Engineer: How does a nanobody grip a surface where greasy helical side chains sit among charged groups and loops, each needing a different partner? The target is GTP diphosphokinase.

Target sequence: MNQWDLFLSPYHQAIDELKVKLKGIRKQFINEGKSSPIEFVTGRVKPVPSIIEKANTRGIAFDKLSEEMYDIAGLRLMCQFVDDIDVVVNMLKARRDFEVVEERDYIKDTKESGYRSYHVIIKYPIETLSGQKFILAEIQIRTLAMNFWATIEHTLRYKYSGDYPPEIRTRLERAAEAAFLLDEEMSEIREEIQEAQKYYTEQRSEKR

Starting nanobody: EVQLVESGGGLVQAGGSLRLSCVASGIDSSLFFMAWYRQPPGNERDWVATIIDDGAGYADSVKGRFTVSRDNAKNTLYLQMNSLEPEDTATYYCWDAANRIWGQGTLVTVSS

In silico complex, binder last:
């Protein structure tokens, strides 16, 4: 077992444990007969070459990785509706099994590229044979549309060296805005359906 | 359908305390995932506190001063607000996250 395998082992354990716990939330909503705010849970440990590259770019000393690189363990939570992202964020902040230590709202404060997501950094305790350890993990909360755009943009970025030409950047930004307009429309439709159901229920209650 | 009715708002001097109540009613009402939000005058609605089963979370601005709790027998959610400050002035809303239903709100005014 090399030194990277030993270093990353608790991160793999944290990802495995967190995926089970967060997938369980969707099941709990379904068991209660309610619509879940979470559609998918995914997670991964950042590959070693990516850890090295990011550490060099950010000026992070390798003996400080566990304290200063927040996304070695990364999870992604996908919501169907943009208005459910706040539900998920507040749920994460109320959990007793880890602490939310930082938040970044890239939905309200959209990145220049058009990237939208909500990021939380958690401090997660894991139990090992040598005692309790704390793992920093990044949870990205997105709609399916936000994730669609971000995943495709990441694929294009990976294959491209340098800055995008201005025309291509503008088209990517327009695509991101279109995805967000779709998210807003879908949340409004759900709210209107919910209002229509209130009116129907009130009419039935008044007849009783 | 679940309905939520808040009460307990009012005028209080800085440093004072208030306890807000939110009574849930209706078929399939449940308190397993509830939250408090507030909307200061002329501002957006801000998250205050969330309660899920036996866990609770708080916005940084209210940690240590506010406590969320519930009484399942009475189908009621509470927000105990201590050491109130003028910046706590807002309409406070109860929210059922599982049903995505808001209450009507109760006004809290904290005078200096």
């Amino acid at each position: 077992m090399n030194q990277w395998d030993l270093f990353l082992s608790p991160y793999h354990q944290a990802i495995d444990e967190l995926k089970v716990k967060l997938k369980g939330i969707r099941k709990q909503f379904i068991n209660e007969g309610k619509s879940s705010p979470i559609e998918f849970v995914t997670g991964r440990v950042k590959p070693v070459p990516s850890i090295i590259e990011k550490a060099n770019t950010r000026g992070i000393a390798f003996d400080k990785l566990s304290e200063e690189m927040y996304d070695i363990a990364g999870l992604r939570l996908m919501c169907q509706f943009v208005d459910d992202i706040d539900v998920v964020v507040n749920m994460l902040k109320a959990r007793r099994d880890f602490e939310v230590v930082e938040e970044r709202d890239y939905i309200k404060d959209t990145k220049e590229s058009g990237y939208r997501s909500y990021h939380v950094i958690i401090k997660y305790p894991i139990e090992t044979l040598s005692g309790q350890k704390f793992i920093l993990a990044e949870i990205q909360i997105r709609t399916l549309a936000m994730n669609f755009w971000a995943t495709i943009e990441h694929t294009l970025r990976y294959k491209y060296s340098g800055d995008y030409p201005p025309e291509i950047r503008t088209r990517l930004e327009r695509a991101a805005e279109a995805a967000f307009l779709l998210d807003e429309e879908m949340s409004e439709i759900r709210e209107e359906i919910q209002e229509a159901q209130k009116y129907y229920t009130e009419q039935r209650s008044e007849k009783r | 359908e679940v309905q939520l009715v808040e009460s307990g708002g009012g005028l209080v001097q800085a440093g004072g305390s208030l306890r807000l109540s939110c009574v849930a009613s209706g078929i399939d009402s449940s308190l397993f995932f509830m939250a408090w939000y507030r909307q200061p005058p002329g501002n957006e609605r801000d998250w205050v506190a969330t309660i899920i089963d036996d866990g609770a979370g708080y916005a940084d601005s209210v940690k240590g001063r506010f406590t969320v709790s519930r009484d399942n027998a009475k189908n009621t959610l509470y927000l105990q607000m201590n050491s109130l400050e003028p910046e706590d002035t807002a309409t406070y809303y109860c929210w059922d996250a599982a049903n995505r239903i808001w209450g009507q709100g109760t006004l809290v005014t904290v005078s200096s």

Analyst: It has to bury the greasy parts without stranding the polar ones. Every structure and binding outcome here is computed, not measured. Numbering runs sequentially along each chain, with no antibody scheme, and all mutations are in the binder.

Engineer: The first step pairs Gly55Tyr in CDR2 with Ala98Thr in CDR3. Gly55 grazes target Ala94 and Arg96, and Ala98 grazes target Phe29 and Lys34. What is the impact on binding?

Analyst: Negative, the prediction says, with no reliable pose. Either larger side chain might crowd the interface. The starting design remains the running best.

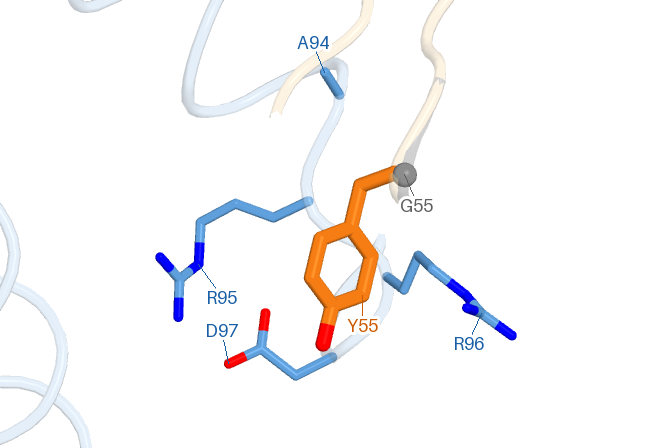
Gly55Tyr overlaid on the earlier pose near target Ala94 and Arg96, with the old side chain gray, the new orange and target residues blue. Here and below, any dashes link polar atoms that lie close in one sampled model; some don't hold up in repeat predictions, and the text doesn't count them.

Engineer: Ala97Val enlarges a CDR3 residue that just reaches target Val87. Up, down or flat?

Analyst: Predicted binding goes down, so Ala97 stays. The pose is uncertain, and the contacts offer no explanation.

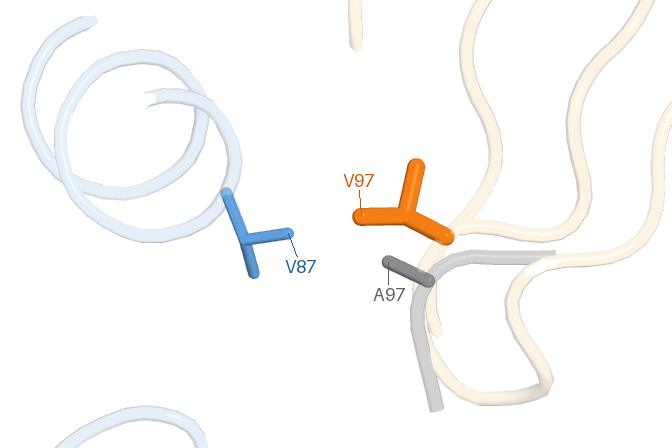
Ala97Val beside target Val87.

Engineer: CDR3's Arg100 lies against target Ser35, hydrogen-bonds to its backbone and forms a salt bridge with target Asp84, though target Arg190 is nearby. Does Arg100Ile stick better?

Analyst: No, modelled binding worsens, with no dependable pose. Isoleucine can make neither polar link, which probably costs more than escaping the like charge saves.

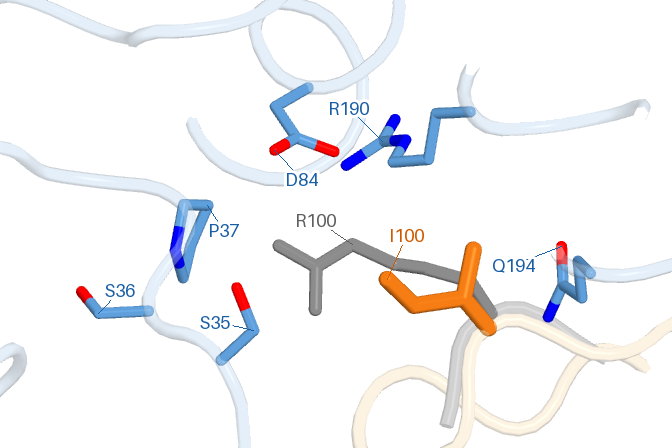
Arg100Ile overlaid on the earlier pose near target Ser35, Asp84 and Arg190.

Engineer: What would you anticipate from Gly55Ser, at that light contact with target Ala94 and Arg96?

Analyst: A predicted improvement, making this the running best. Ser55 rests against target Arg96, while binder Phe33 and Thr50 gain contact with target Asn90, and binder Trp95 with target Asp86. A small polar side chain may help seat the whole face.

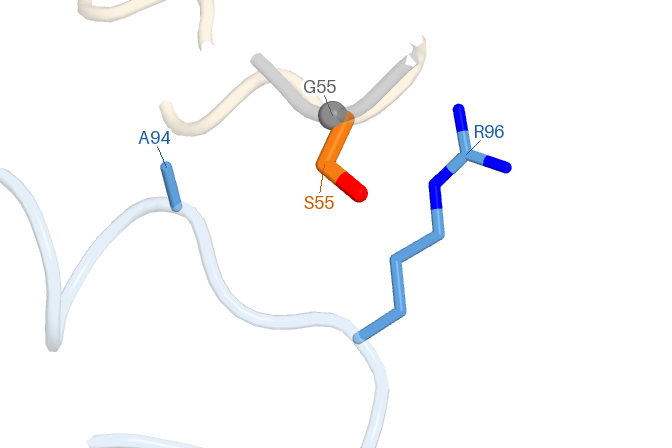
Gly55Ser with target Ala94 and Arg96.

Engineer: CDR2's Thr50 now hydrogen-bonds to target Asn90 and touches target Ala94. Would Thr50Ile leave binding unaffected?

Analyst: No, computed binding drops sharply and no clear pose emerges. Isoleucine keeps the branching but adds bulk and lacks the hydroxyl, probably depriving target Asn90 of a partner.

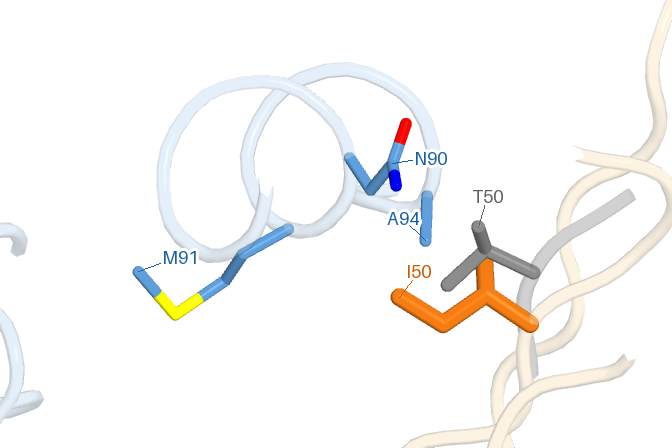
Thr50Ile with target Asn90, Met91 and Ala94.

Engineer: In CDR1, Ser30 brushes target Glu32, and Phe33 nestles against target Phe29, Val87, Asn90 and Met91. How do Ser30Gly and Phe33Tyr together affect binding?

Analyst: Very negatively in the model, which cannot place the binder reliably. A hydroxyl may be costly in that largely greasy patch, though glycine could also loosen the loop.

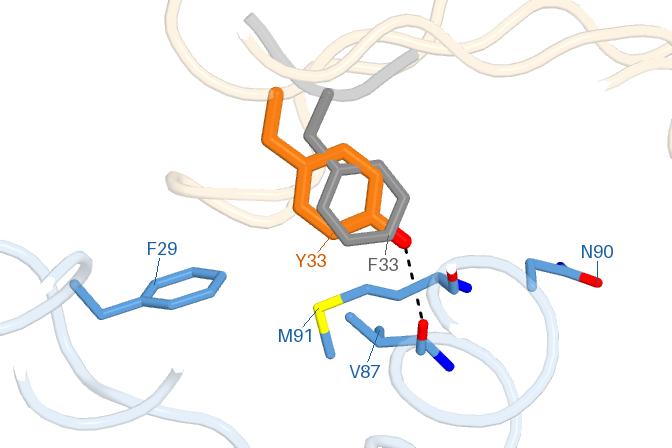
Phe33Tyr with target Phe29, Val87, Asn90 and Met91.

Engineer: Next come Phe32Leu and Ser55Gly. CDR1's Phe32 contacts target Phe29, Glu32 and Lys34, while Ser55 meets target Arg96. Which way does binding go?

Analyst: Far down, as predicted, without a trustworthy pose. Giving up the helpful serine probably contributes, which leaves leucine's share unclear.

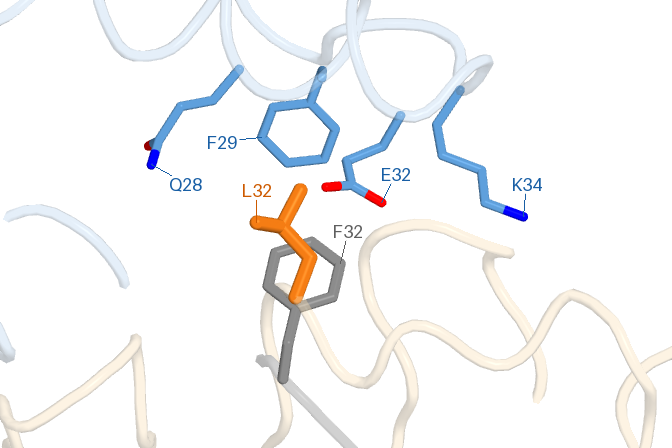
Phe32Leu with target Phe29, Glu32 and Lys34.

Engineer: CDR2's Ile52 leans on target Met91 and Ala94, and Ala97 now sits against target Val87. Does Ile52Met with Ala97Val bind better?

Analyst: Yes, predicted binding improves, and both join the running best. Met52 touches target Met91, and Val97 keeps the target Val87 contact. Flexible methionine may fit the helix better, but valine's earlier setback came without Ser55, so neither mutation can claim the credit.

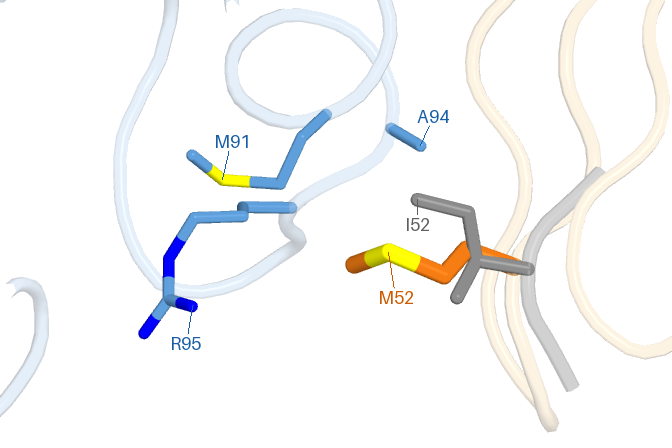
Ile52Met with target Met91, Ala94 and Arg95.

Engineer: Phe32 still meets target Phe29, Glu32 and Lys34, and Ala98 lies against that lysine. What do you expect from Phe32Asp with Ala98Gly?

Analyst: A steep predicted decline, with the pose unresolved. Aspartate trades a ring for a negative charge near target Glu32, and glycine removes a packing methyl. Either could hurt.

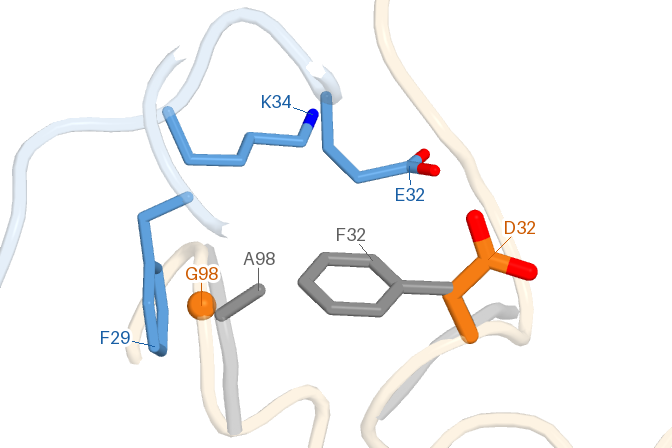
Phe32Asp and Ala98Gly overlaid on the earlier pose near target Phe29, Glu32 and Lys34.

Engineer: CDR3's Asn99 rests against target Lys34 and hydrogen-bonds to it. Is Asn99Tyr neutral?

Analyst: No, modelled binding falls heavily, leaving no credible pose. The ring is probably too large to reproduce the compact amide's contact.

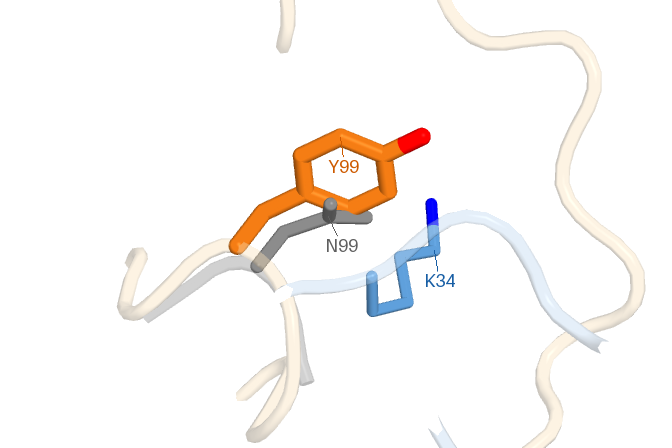
Asn99Tyr overlaid on the earlier pose beside target Lys34.

Engineer: And the impact of Asn99Asp, facing the same lysine?

Analyst: Negative in the prediction, though less severe. Asp99 touches target Lys34 and forms a salt bridge with it, yet Asn99 stays. Perhaps the charge pair does not repay the cost of stripping water from a carboxylate.

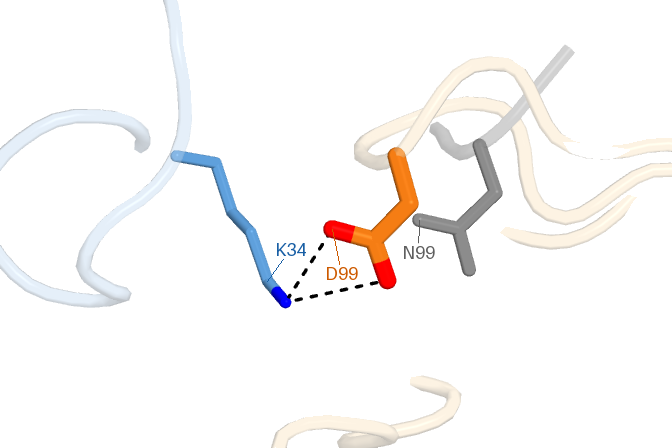
Asn99Asp with target Lys34.

Engineer: Phe32Met replaces the ring beside target Phe29, Glu32 and Lys34, while Val97His alters the contact with target Val87. Up, down or flat?

Analyst: Sharply down in the model, with no settled pose. Polar histidine may suit a valine neighbour poorly, or methionine may miss the ring's flat packing.

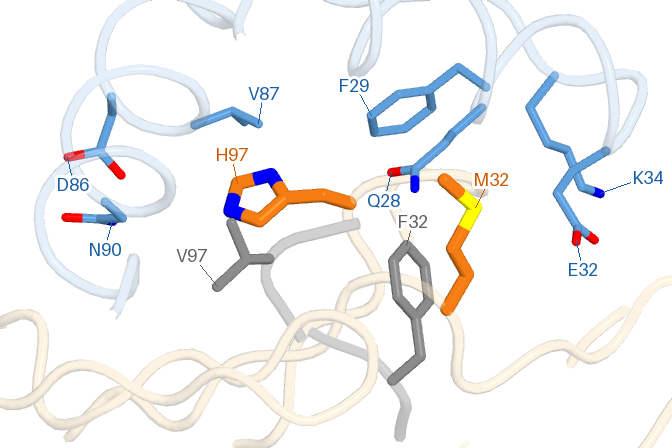
Phe32Met and Val97His with target Phe29, Glu32, Lys34 and Val87.

Engineer: Phe32Trp enlarges that ring, and Thr50Tyr replaces the residue bonded to target Asn90 and touching target Ala94. Does the pair grip better?

Analyst: No, predicted binding is much worse and the pose is doubtful. Tyrosine's hydroxyl sits much farther out than threonine's, so it probably cannot keep that bond, but tryptophan may crowd the site too.

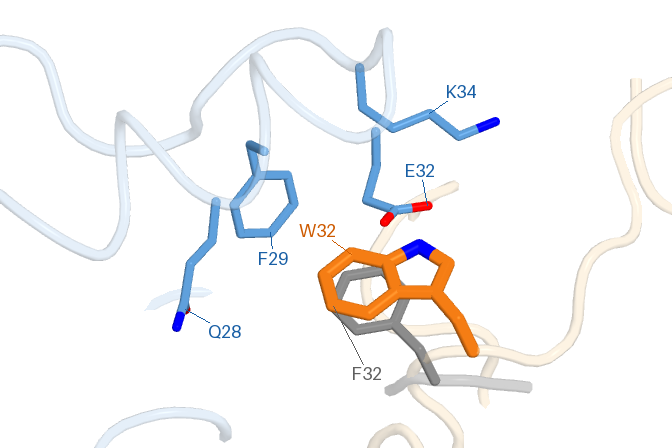
Phe32Trp with target Phe29, Glu32 and Lys34.

Engineer: CDR1's Ala35 skims target Asn90. Ser55 touches target Arg96 and now hydrogen-bonds to the target Ala94 backbone. What would Ala35Lys with Ser55Gly bring?

Analyst: A large computed decline, with no convincing pose. The serine's contacts are given up again, and a long, charged lysine may not fit where alanine does.

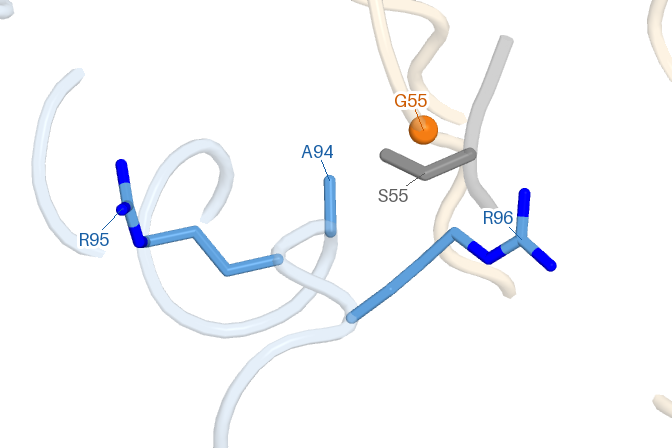
Ser55Gly with target Ala94, Arg95 and Arg96.

Engineer: Would Asn99Phe, replacing the hydrogen-bond partner of target Lys34, leave binding unchanged?

Analyst: No, expected binding drops steeply, and the binder cannot be placed with confidence. With tyrosine and aspartate, this suggests the position prefers a small, neutral polar group.

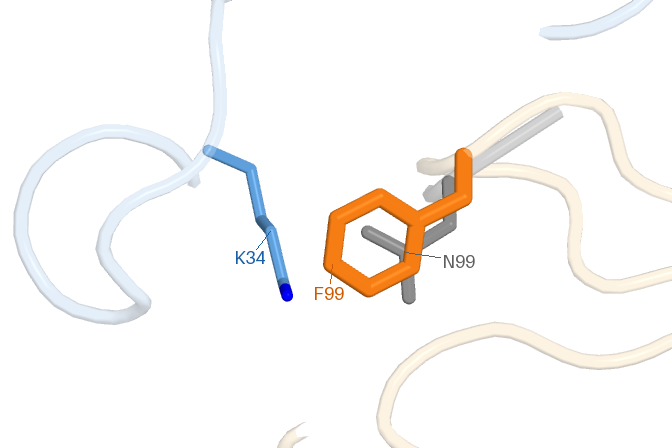
Asn99Phe overlaid on the earlier pose beside target Lys34.

Engineer: CDR2's Asp53 hydrogen-bonded to target Gln28 at the start, but has no lasting contact in the running best. What impact does Asp53Gly have?

Analyst: A positive one, as predicted, and it becomes the running best. Gly53 has no lasting contact either, but binder Met52 now reaches target Ala94 and Arg95. Binder Phe32 loses target Glu32 and Lys34, and binder Phe33 loses target Val87. Glycine may let CDR2 bend closer to the helix.

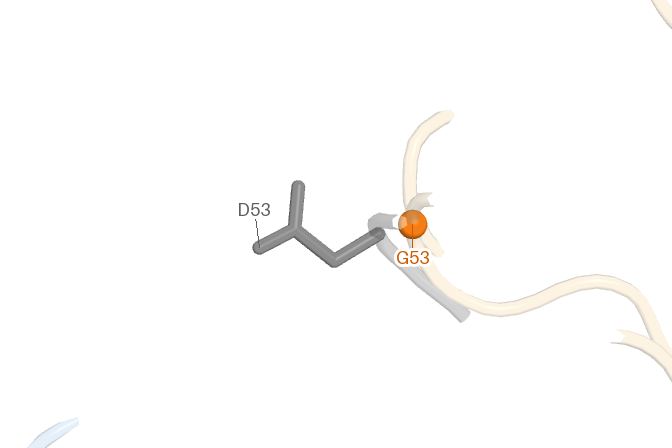
Asp53Gly, with no target residue close enough to draw.

Engineer: Asp28Thr changes a CDR1 residue that only brushes target Lys34. Up, down or flat?

Analyst: Flat in the prediction, so Asp28 stays. Threonine brushes the lysine just as lightly. Binder Phe32 regains target Glu32, while binder Glu1 loses target Lys198. The position seems peripheral.

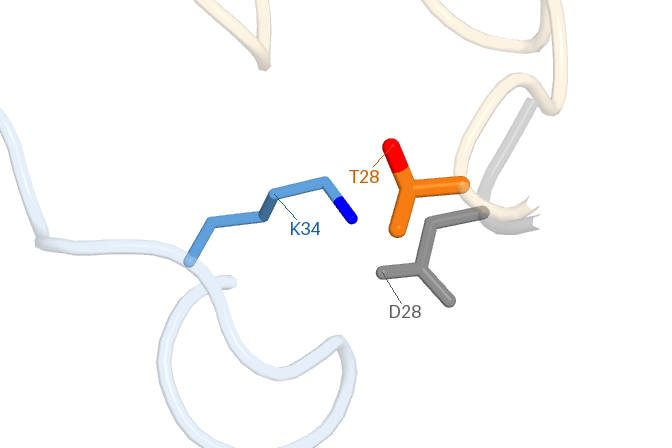
Asp28Thr near target Lys34.

Engineer: CDR2's Asp54 now only grazes target Arg96, while Arg100 holds target Asp84 and the target Ser35 backbone. Does Asp54Glu with Arg100Asn bind better?

Analyst: No, predicted binding is far worse. Neither new residue keeps a stable contact, and binder Met52 loses target Ala94 and Arg95, although binder Phe32 picks up target Glu32. Losing arginine's reach and charge would echo Arg100Ile, but glutamate may contribute.

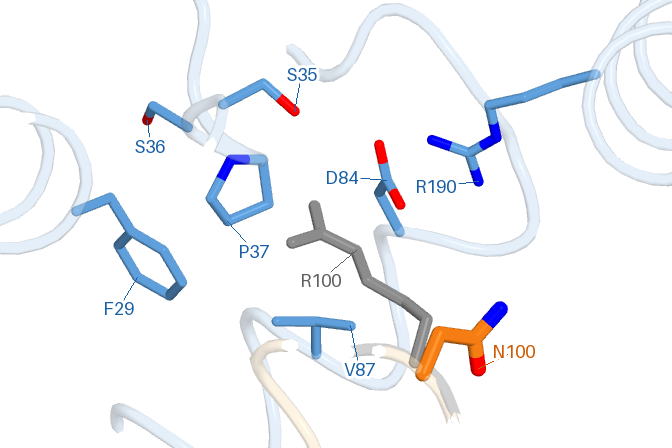
Arg100Asn with target Ser35, Asp84 and Arg190.

Engineer: Which design comes out best overall?

Analyst: The one carrying Ile52Met, Asp53Gly, Gly55Ser and Ala97Val. Its predicted binding is far better than the start's, with moderate confidence in the interface.

Final nanobody: EVQLVESGGGLVQAGGSLRLSCVASGIDSSLFFMAWYRQPPGNERDWVATIMGDSAGYADSVKGRFTVSRDNAKNTLYLQMNSLEPEDTATYYCWDVANRIWGQGTLVTVSS

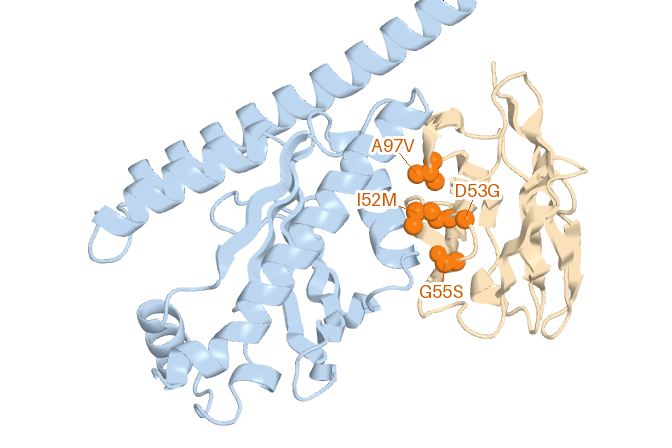
The final complex, with the target pale blue, the binder pale orange and side chains that differ from the start as orange spheres.

Engineer: So what does this target want from a binder?

Analyst: The predictions favor hydrophobic cover for its helical face: binder Phe33 against target Phe29 and Met91, Met52 against target Met91 and Ala94, and Trp95 and Val97 against target Val87. Target Asn90 takes hydrogen bonds from binder Thr50 and the framework's Tyr37 and Trp47.

Around that core, they favor closely fitted polar groups: small Ser55 by the target's Ala94 backbone and Arg96, neutral Asn99 at target Lys34, and long, positive Arg100 reaching target Asp84 and the Ser35 backbone. Glycine suits binder position 53, apparently indirectly.

They disfavor rings or a negative charge at binder position 99, greasy bulk at 50, and giving up Arg100 or Ser55. Keeping Phe32 looks prudent, though its replacements all come with a second mutation. Even a new salt bridge can accompany weaker predicted binding, so charge pairing alone is a poor guide.